# Designing a Minibinder Against a Bacterial Thioredoxin

The surface covered here is a patchwork. Strand edges offer backbone for pairing, a helix presents greasy side chains beside an acidic one, and nearby loops add arginines and small polar groups. It belongs to a thiol reductase thioredoxin from a Deltaproteobacteria bacterium. Thioredoxins reduce disulfide bonds in other proteins.

Target sequence: MGIFDWFKAADGVRPAAIRTLPQWQEQVKKAENPVILEVWSDNCPPCRRMVPVLDKVASRYAGRVTVVTVGTDADLALLRMLQVRSTPTVVIYDRGEELGRMVGFRPEGWFHQMIEAEFPSATA

Starting binder, 66 residues: QDYVLPANDSDDSAETARRALEAGQESFRKSRSLAELLARELRENYGIEVVMEPLPDGGVVLRPAQ

In the starting model, the binder's S27, R29 and K30 paired through their backbones with the target's strand residues R101 and L99. Next to them, the binder's F28 packed on G100 and M102, while E26 reached V103. The binder's second helix laid L34 and L37 over the target's I92, L99, W110 and M114, close to the acidic E118. At the other end, the binder's N-terminal loop touched L76, L79 and T87, and Q25 met R85 and S86.

The structures are models, and the effects were computed from interface scores rather than measured in any experiment. Each variant below was compared with the current lead, meaning the best design up to that point.

## 1. S33R

The first edit replaced a small polar residue at the start of the binder's second helix. In the starting design, S33 made a hydrogen bond to the target's E118.

The variant was expected to be a stronger binder than the starting design, and it became the current lead. R33 formed a salt bridge with E118, packed on A117 and E118, and made a side-chain hydrogen bond to the backbone of A117. The likely reason is charge: a positive arginine suits an acidic neighbor.

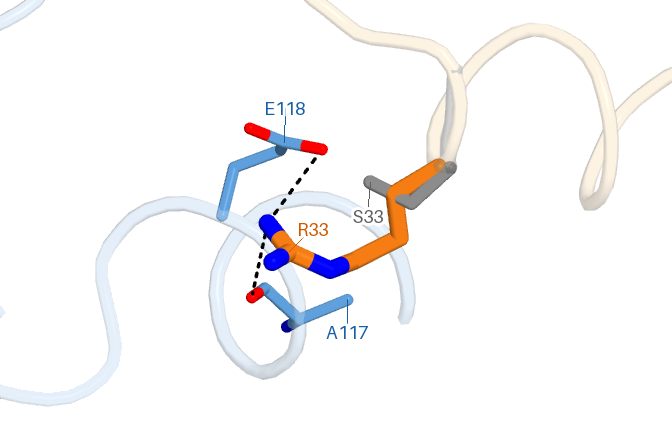
Close-up of S33R, with the old side chain in gray, the new one in orange and the target's A117 and E118 in blue. Each close-up shows one of several predicted models, with close polar atoms joined by dashes; the text counts only contacts that most of the models share.

## 2. S31G

S31 sits in the loop just before the second helix. Its backbone paired with the target's L99, and it also hydrogen-bonded to E118. The edit to glycine removed the side chain.

Predicted binding was much weaker, so the S33R design remained the current lead. G31 kept the backbone pairing with L99 but lost the bond to E118. Elsewhere, R33 lost its salt bridge with E118 and K30 no longer packed on L99. Glycine has no side chain with which to replace the serine's polar contact, which probably contributed.

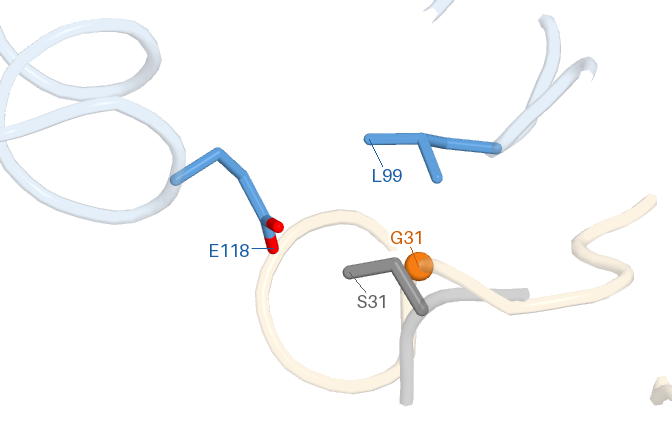
Close-up of S31G, with the target's L99 and E118.

## 3. L5A

L5 lies in the binder's N-terminal loop, where it packed on the target's V84 and T87. This edit cut the side chain down to alanine.

By the score, the variant was practically level with the current lead, which was kept. A5 made no steady contact with the target. The inference is that the leucine's nonpolar contacts added little to predicted affinity.

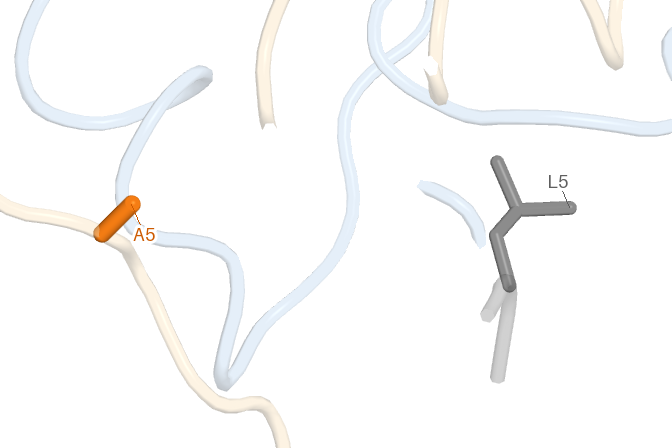
Close-up of L5A, with the old binder laid onto the new pose and no target residue close enough to be drawn.

## 4. Q25Y/L37R

Two edits came together. Q25, just ahead of the binder's strand, packed on the target's R85 and V103 and hydrogen-bonded to S86, both to its side chain and to its backbone. L37, on the second helix, packed on W110 and M114.

The pair was expected to reduce affinity, and the current lead stood. Y25 packed on R85, S86 and V103, without the hydrogen bonds. R37 still packed on W110 and M114, and added packing and a hydrogen bond with Q113. These contacts do not clearly explain the drop, and the pairing hides which edit mattered more.

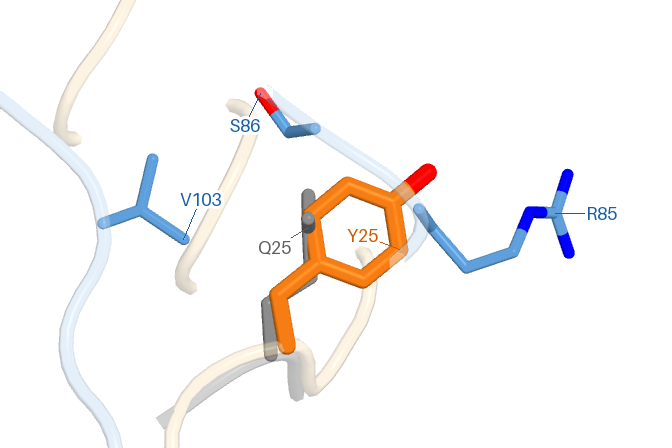
Close-up of Q25Y, with the target's R85, S86 and V103.

## 5. S31L

This edit returned to S31, which in the current lead paired with L99 through its backbone and hydrogen-bonded to E118. Leucine is larger and nonpolar.

The variant was far inferior by the score and was not carried forward. L31 packed on the target's I92, L99 and E118, but the whole pose shifted. The binder's F28 lost its packing on G100 and M102, and E26 lost its packing on V103. A likely factor is polarity, since leucine cannot hydrogen-bond to E118 through its side chain.

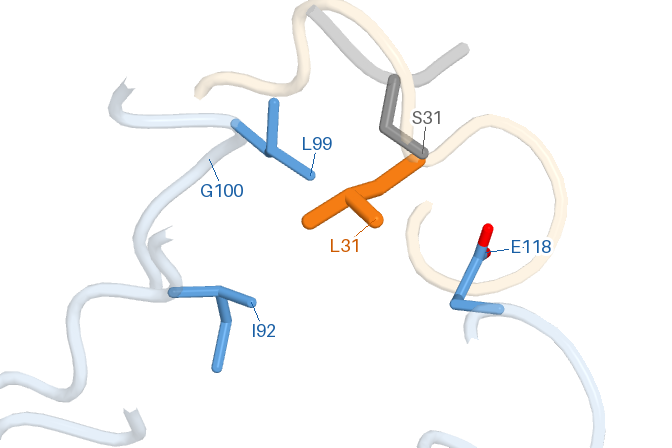
Close-up of S31L, with the target's I92, L99, G100 and E118.

## 6. A7M

A7 is a small residue in the N-terminal loop, and it packed on the target's N43. The edit put a long, flexible methionine there.

Predicted binding was much weaker, and the current lead was unchanged. M7 lay away from N43 and made only slight contact with R85 and T87. Size may be the problem, although so few contacts cannot account for the full extent of the loss.

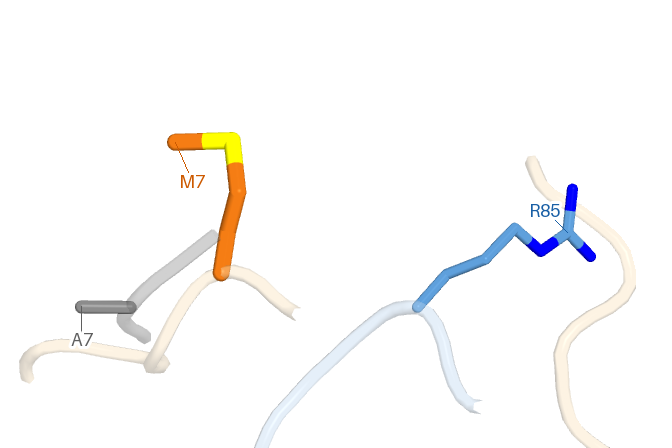
Close-up of A7M, with the old binder laid onto the new pose and the target's R85 shown.

## 7. Q25A/R33A

Here two polar side chains were trimmed to alanine at once. Q25 packed on R85 and V103 and hydrogen-bonded to S86 and its backbone. R33 held the salt bridge with E118, packed on A117 and E118, and hydrogen-bonded to the backbone of A117.

The double variant was expected to be a far weaker binder, so the lead stayed in place. The model no longer gave a trustworthy pose, leaving no new contacts to read. Alanine can supply neither the salt bridge nor the side-chain hydrogen bonds, a plausible reason for the pair's result, but the two losses cannot be separated.

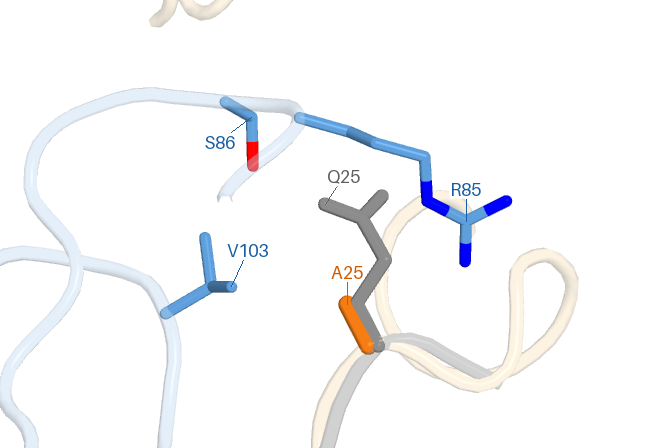
Close-up of Q25A, with the target's R85, S86 and V103.

## 8. E26L

E26 opens the binder's strand. It packed on the target's M102 and V103, and its side chain hydrogen-bonded to the backbone of V103. The edit exchanged it for a nonpolar residue of similar size.

This was expected to reduce affinity greatly, and the lead was retained. Again the model did not settle on a dependable pose. Leucine's side chain cannot make the hydrogen bond to V103, which is the likeliest reason the contacts offer.

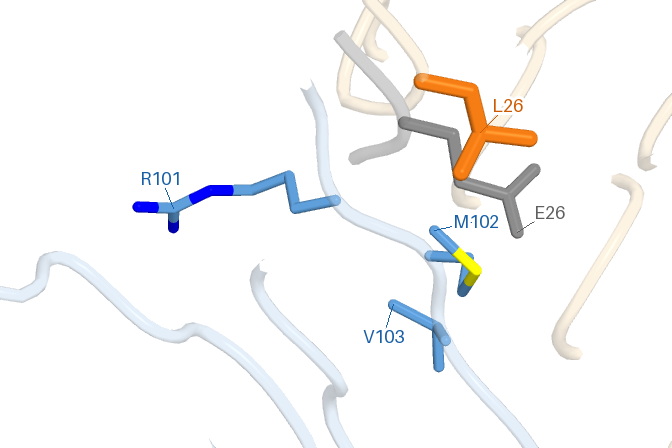
Close-up of E26L, with the target's R101, M102 and V103.

## 9. L34Y

L34, on the second helix, packed on the target's I92, L99, M114 and E118. Tyrosine is bulkier and carries a polar hydroxyl group.

By the score, the variant was far inferior to the current lead, which was kept. No reliable placement emerged for Y34. The larger ring may not fit where leucine did, though without a trusted pose this remains a guess.

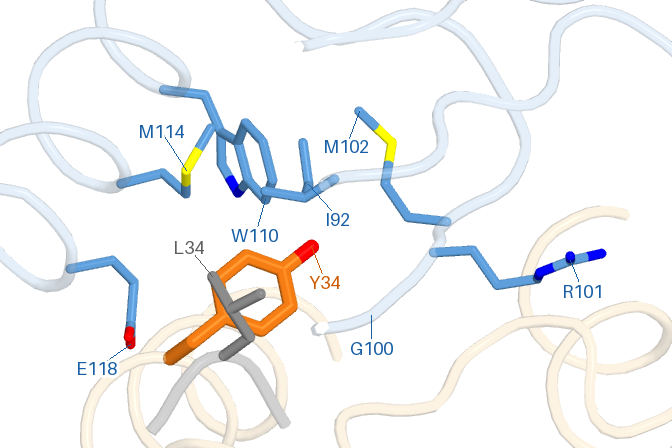
Close-up of L34Y, with the target's I92, G100, R101, M102, W110, M114 and E118.

## 10. A7Y/F28S

One edit placed a large aromatic residue at A7, which packed on the target's N43. The other replaced F28, a strand residue packed on G100 and M102, with a small polar serine.

Predicted binding was much weaker, and the lead did not change. Y7 packed on R85, while S28 made only marginal contact with L99 and G100. E26 gained a salt bridge with R106, but K30 lost its backbone pairing with L99. Serine offers far less nonpolar surface than phenylalanine, which may have contributed, but the two edits were not tested apart here.

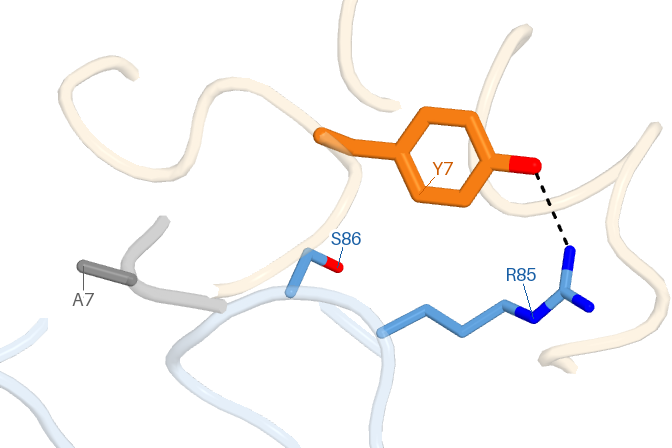
Close-up of A7Y, with the old binder laid onto the new pose and the target's R85 and S86 shown.

## 11. S27N

S27 is a strand residue whose backbone paired with that of the target's R101. The edit introduced a larger polar side chain.

The variant was expected to be a weaker binder than the current lead, which therefore stood. N27 kept the backbone pairing and also packed on R101. The contacts give no clear reason for the decline.

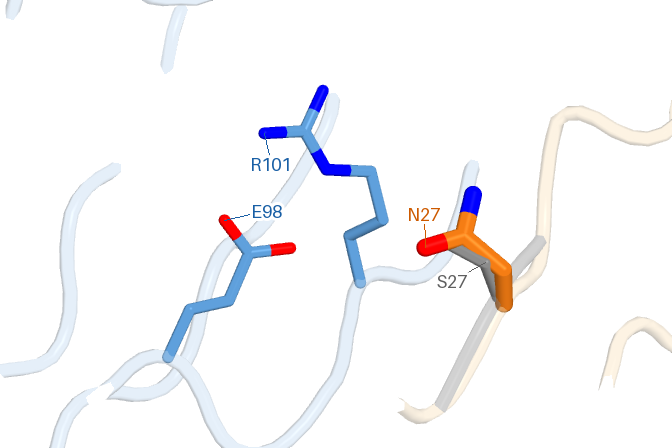
Close-up of S27N, with the target's E98 and R101.

## 12. P6V/E41F

P6, in the N-terminal loop, made a backbone hydrogen bond to the target's T87. E41, on the second helix, formed a salt bridge with R106 and a hydrogen bond to W110. The edits changed these to valine and phenylalanine.

Together they were expected to enhance affinity, and S33R/P6V/E41F became the current lead. V6 paired through its backbone with both R85 and T87. F41 packed on R106, P107 and W110, and E26 gained a salt bridge with R106. An aromatic side chain suits the nonpolar surfaces of W110 and P107, but the share owed to each edit is unknown.

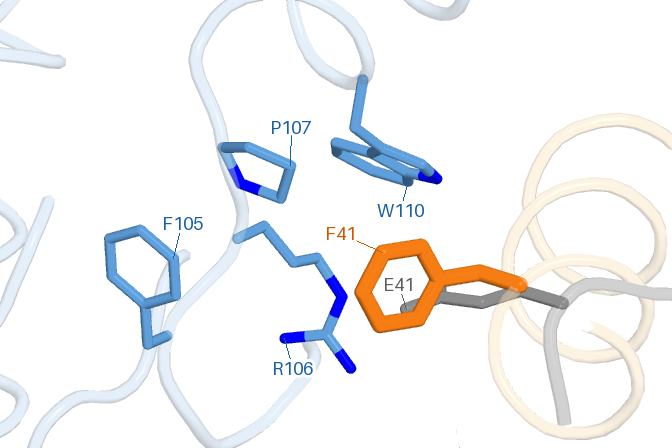
Close-up of E41F, with the target's F105, R106, P107 and W110.

## 13. L37M

In the new lead, L37 packed on the target's M114. The edit kept the side chain nonpolar but made it more flexible.

Predicted binding was weaker, and the variant was set aside. M37 packed on Q113 and M114, while the neighboring L34 lost its packing on G100. That lost contact may matter, but the contacts as a whole do not settle the cause.

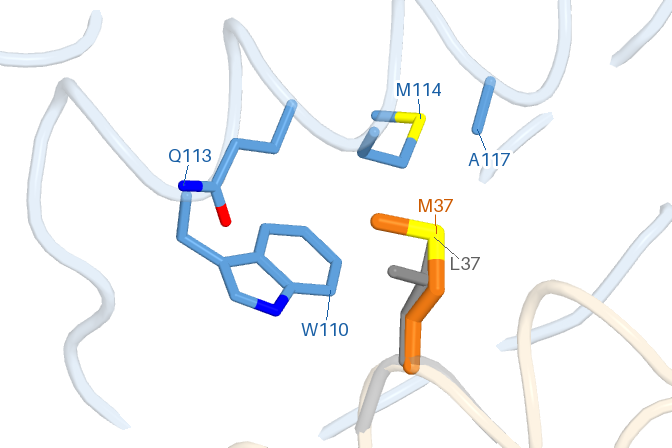
Close-up of L37M, with the target's W110, Q113, M114 and A117.

## 14. S31D

S31 was edited once more, this time to an acidic residue. In the current lead its side chain hydrogen-bonded to the target's E118.

The variant was expected to be a much weaker binder, leaving the lead as it was. D31 sat close to E118, and K30 lost both its backbone pairing with L99 and its packing there. Repulsion between two negative charges is the probable reason.

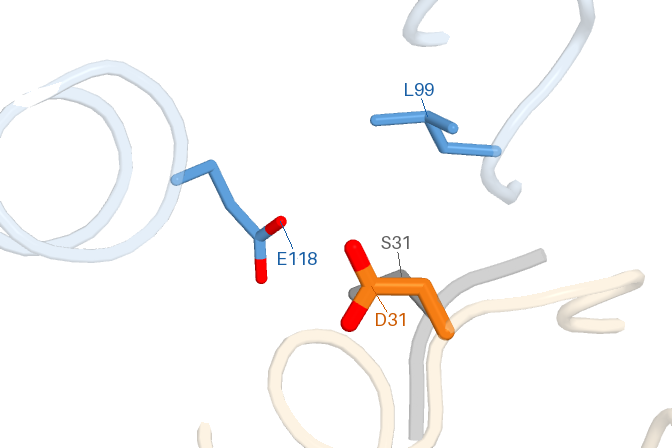
Close-up of S31D, with the target's L99 and E118.

## 15. L38N

L38, on the second helix, had only slight contact with the target's M102 and R106. The edit exchanged this nonpolar residue for a polar amide.

The variant was superior by the score, and S33R/P6V/E41F/L38N became the current lead. N38 packed on M102 and hydrogen-bonded to R106, and L37 regained packing on W110. N8 lost its hydrogen bonds with T87, evidently without outweighing the gain. Asparagine's ability to hydrogen-bond to R106, which leucine's side chain lacks, probably helped.

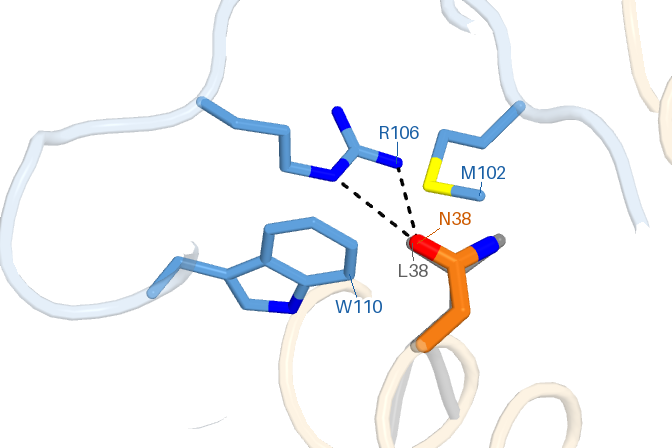
Close-up of L38N, with the target's M102, R106 and W110.

## 16. S13L/Q25L

S13, on the first helix, grazed the target's R49. Q25 packed on R85 and hydrogen-bonded to S86 and its backbone. Both became leucine.

Predicted affinity was essentially unchanged, so the lead was kept. L13 packed on F105, and L25 packed on R85 and V103 without the hydrogen bonds. Added nonpolar contact may have offset the lost polar ones, though the pair does not show how each edit fared alone.

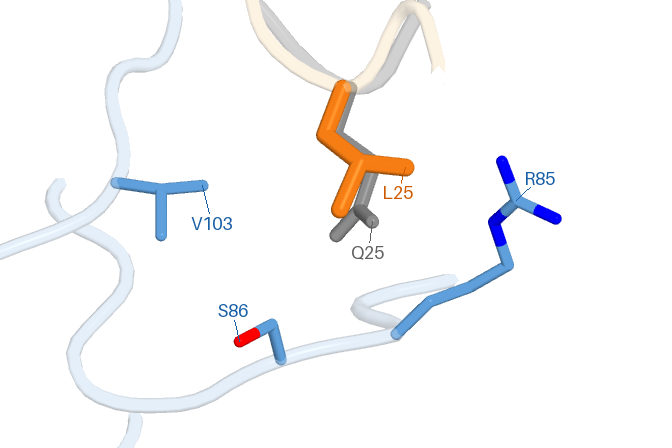
Close-up of Q25L, with the target's R85, S86 and V103.

## The final design

The overall best was S33R/P6V/E41F/L38N, with much stronger predicted binding than the starting design. Its modelled interface was confident.

Final binder: QDYVLVANDSDDSAETARRALEAGQESFRKSRRLAELNARFLRENYGIEVVMEPLPDGGVVLRPAQ

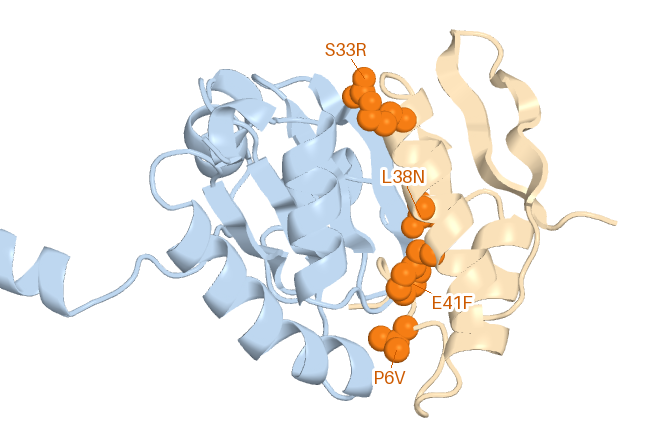
The whole final complex, with the target in pale blue, the binder in pale orange and the side chains that differ from the start as orange spheres.

## What this target wants from a binder

The predictions favor a binder strand that pairs with the target's L99 and R101 through its backbone. Within it, E26 should keep a side chain able to hydrogen-bond to the backbone of V103. Serine was preferred to asparagine at 27, for reasons the contacts leave open. A large nonpolar residue at 28 looks sensible against G100 and M102, but its replacement was tried only alongside another edit.

Near the target's E118, the predictions favor a small hydroxyl side chain at binder position 31 and a positive charge at 33. At 31, glycine, leucine and aspartate all fared much worse, so avoid losing that polar contact or adding negative charge.

On the second helix, leucine is favored at 34 and 37, facing I92, L99, W110 and M114. Tyrosine at 34 and methionine at 37 both scored worse. Asparagine at 38 suits R106, and an aromatic at 41 suits W110 and P107, although that last edit arrived together with valine at 6.

In the N-terminal loop, alanine at 7 is the safer choice, since methionine there was much worse and tyrosine failed to help in a pair. Position 5 tolerated alanine. Position 25 is less clear: leucine was tolerated in one pair, while tyrosine and alanine appeared in pairs that scored worse.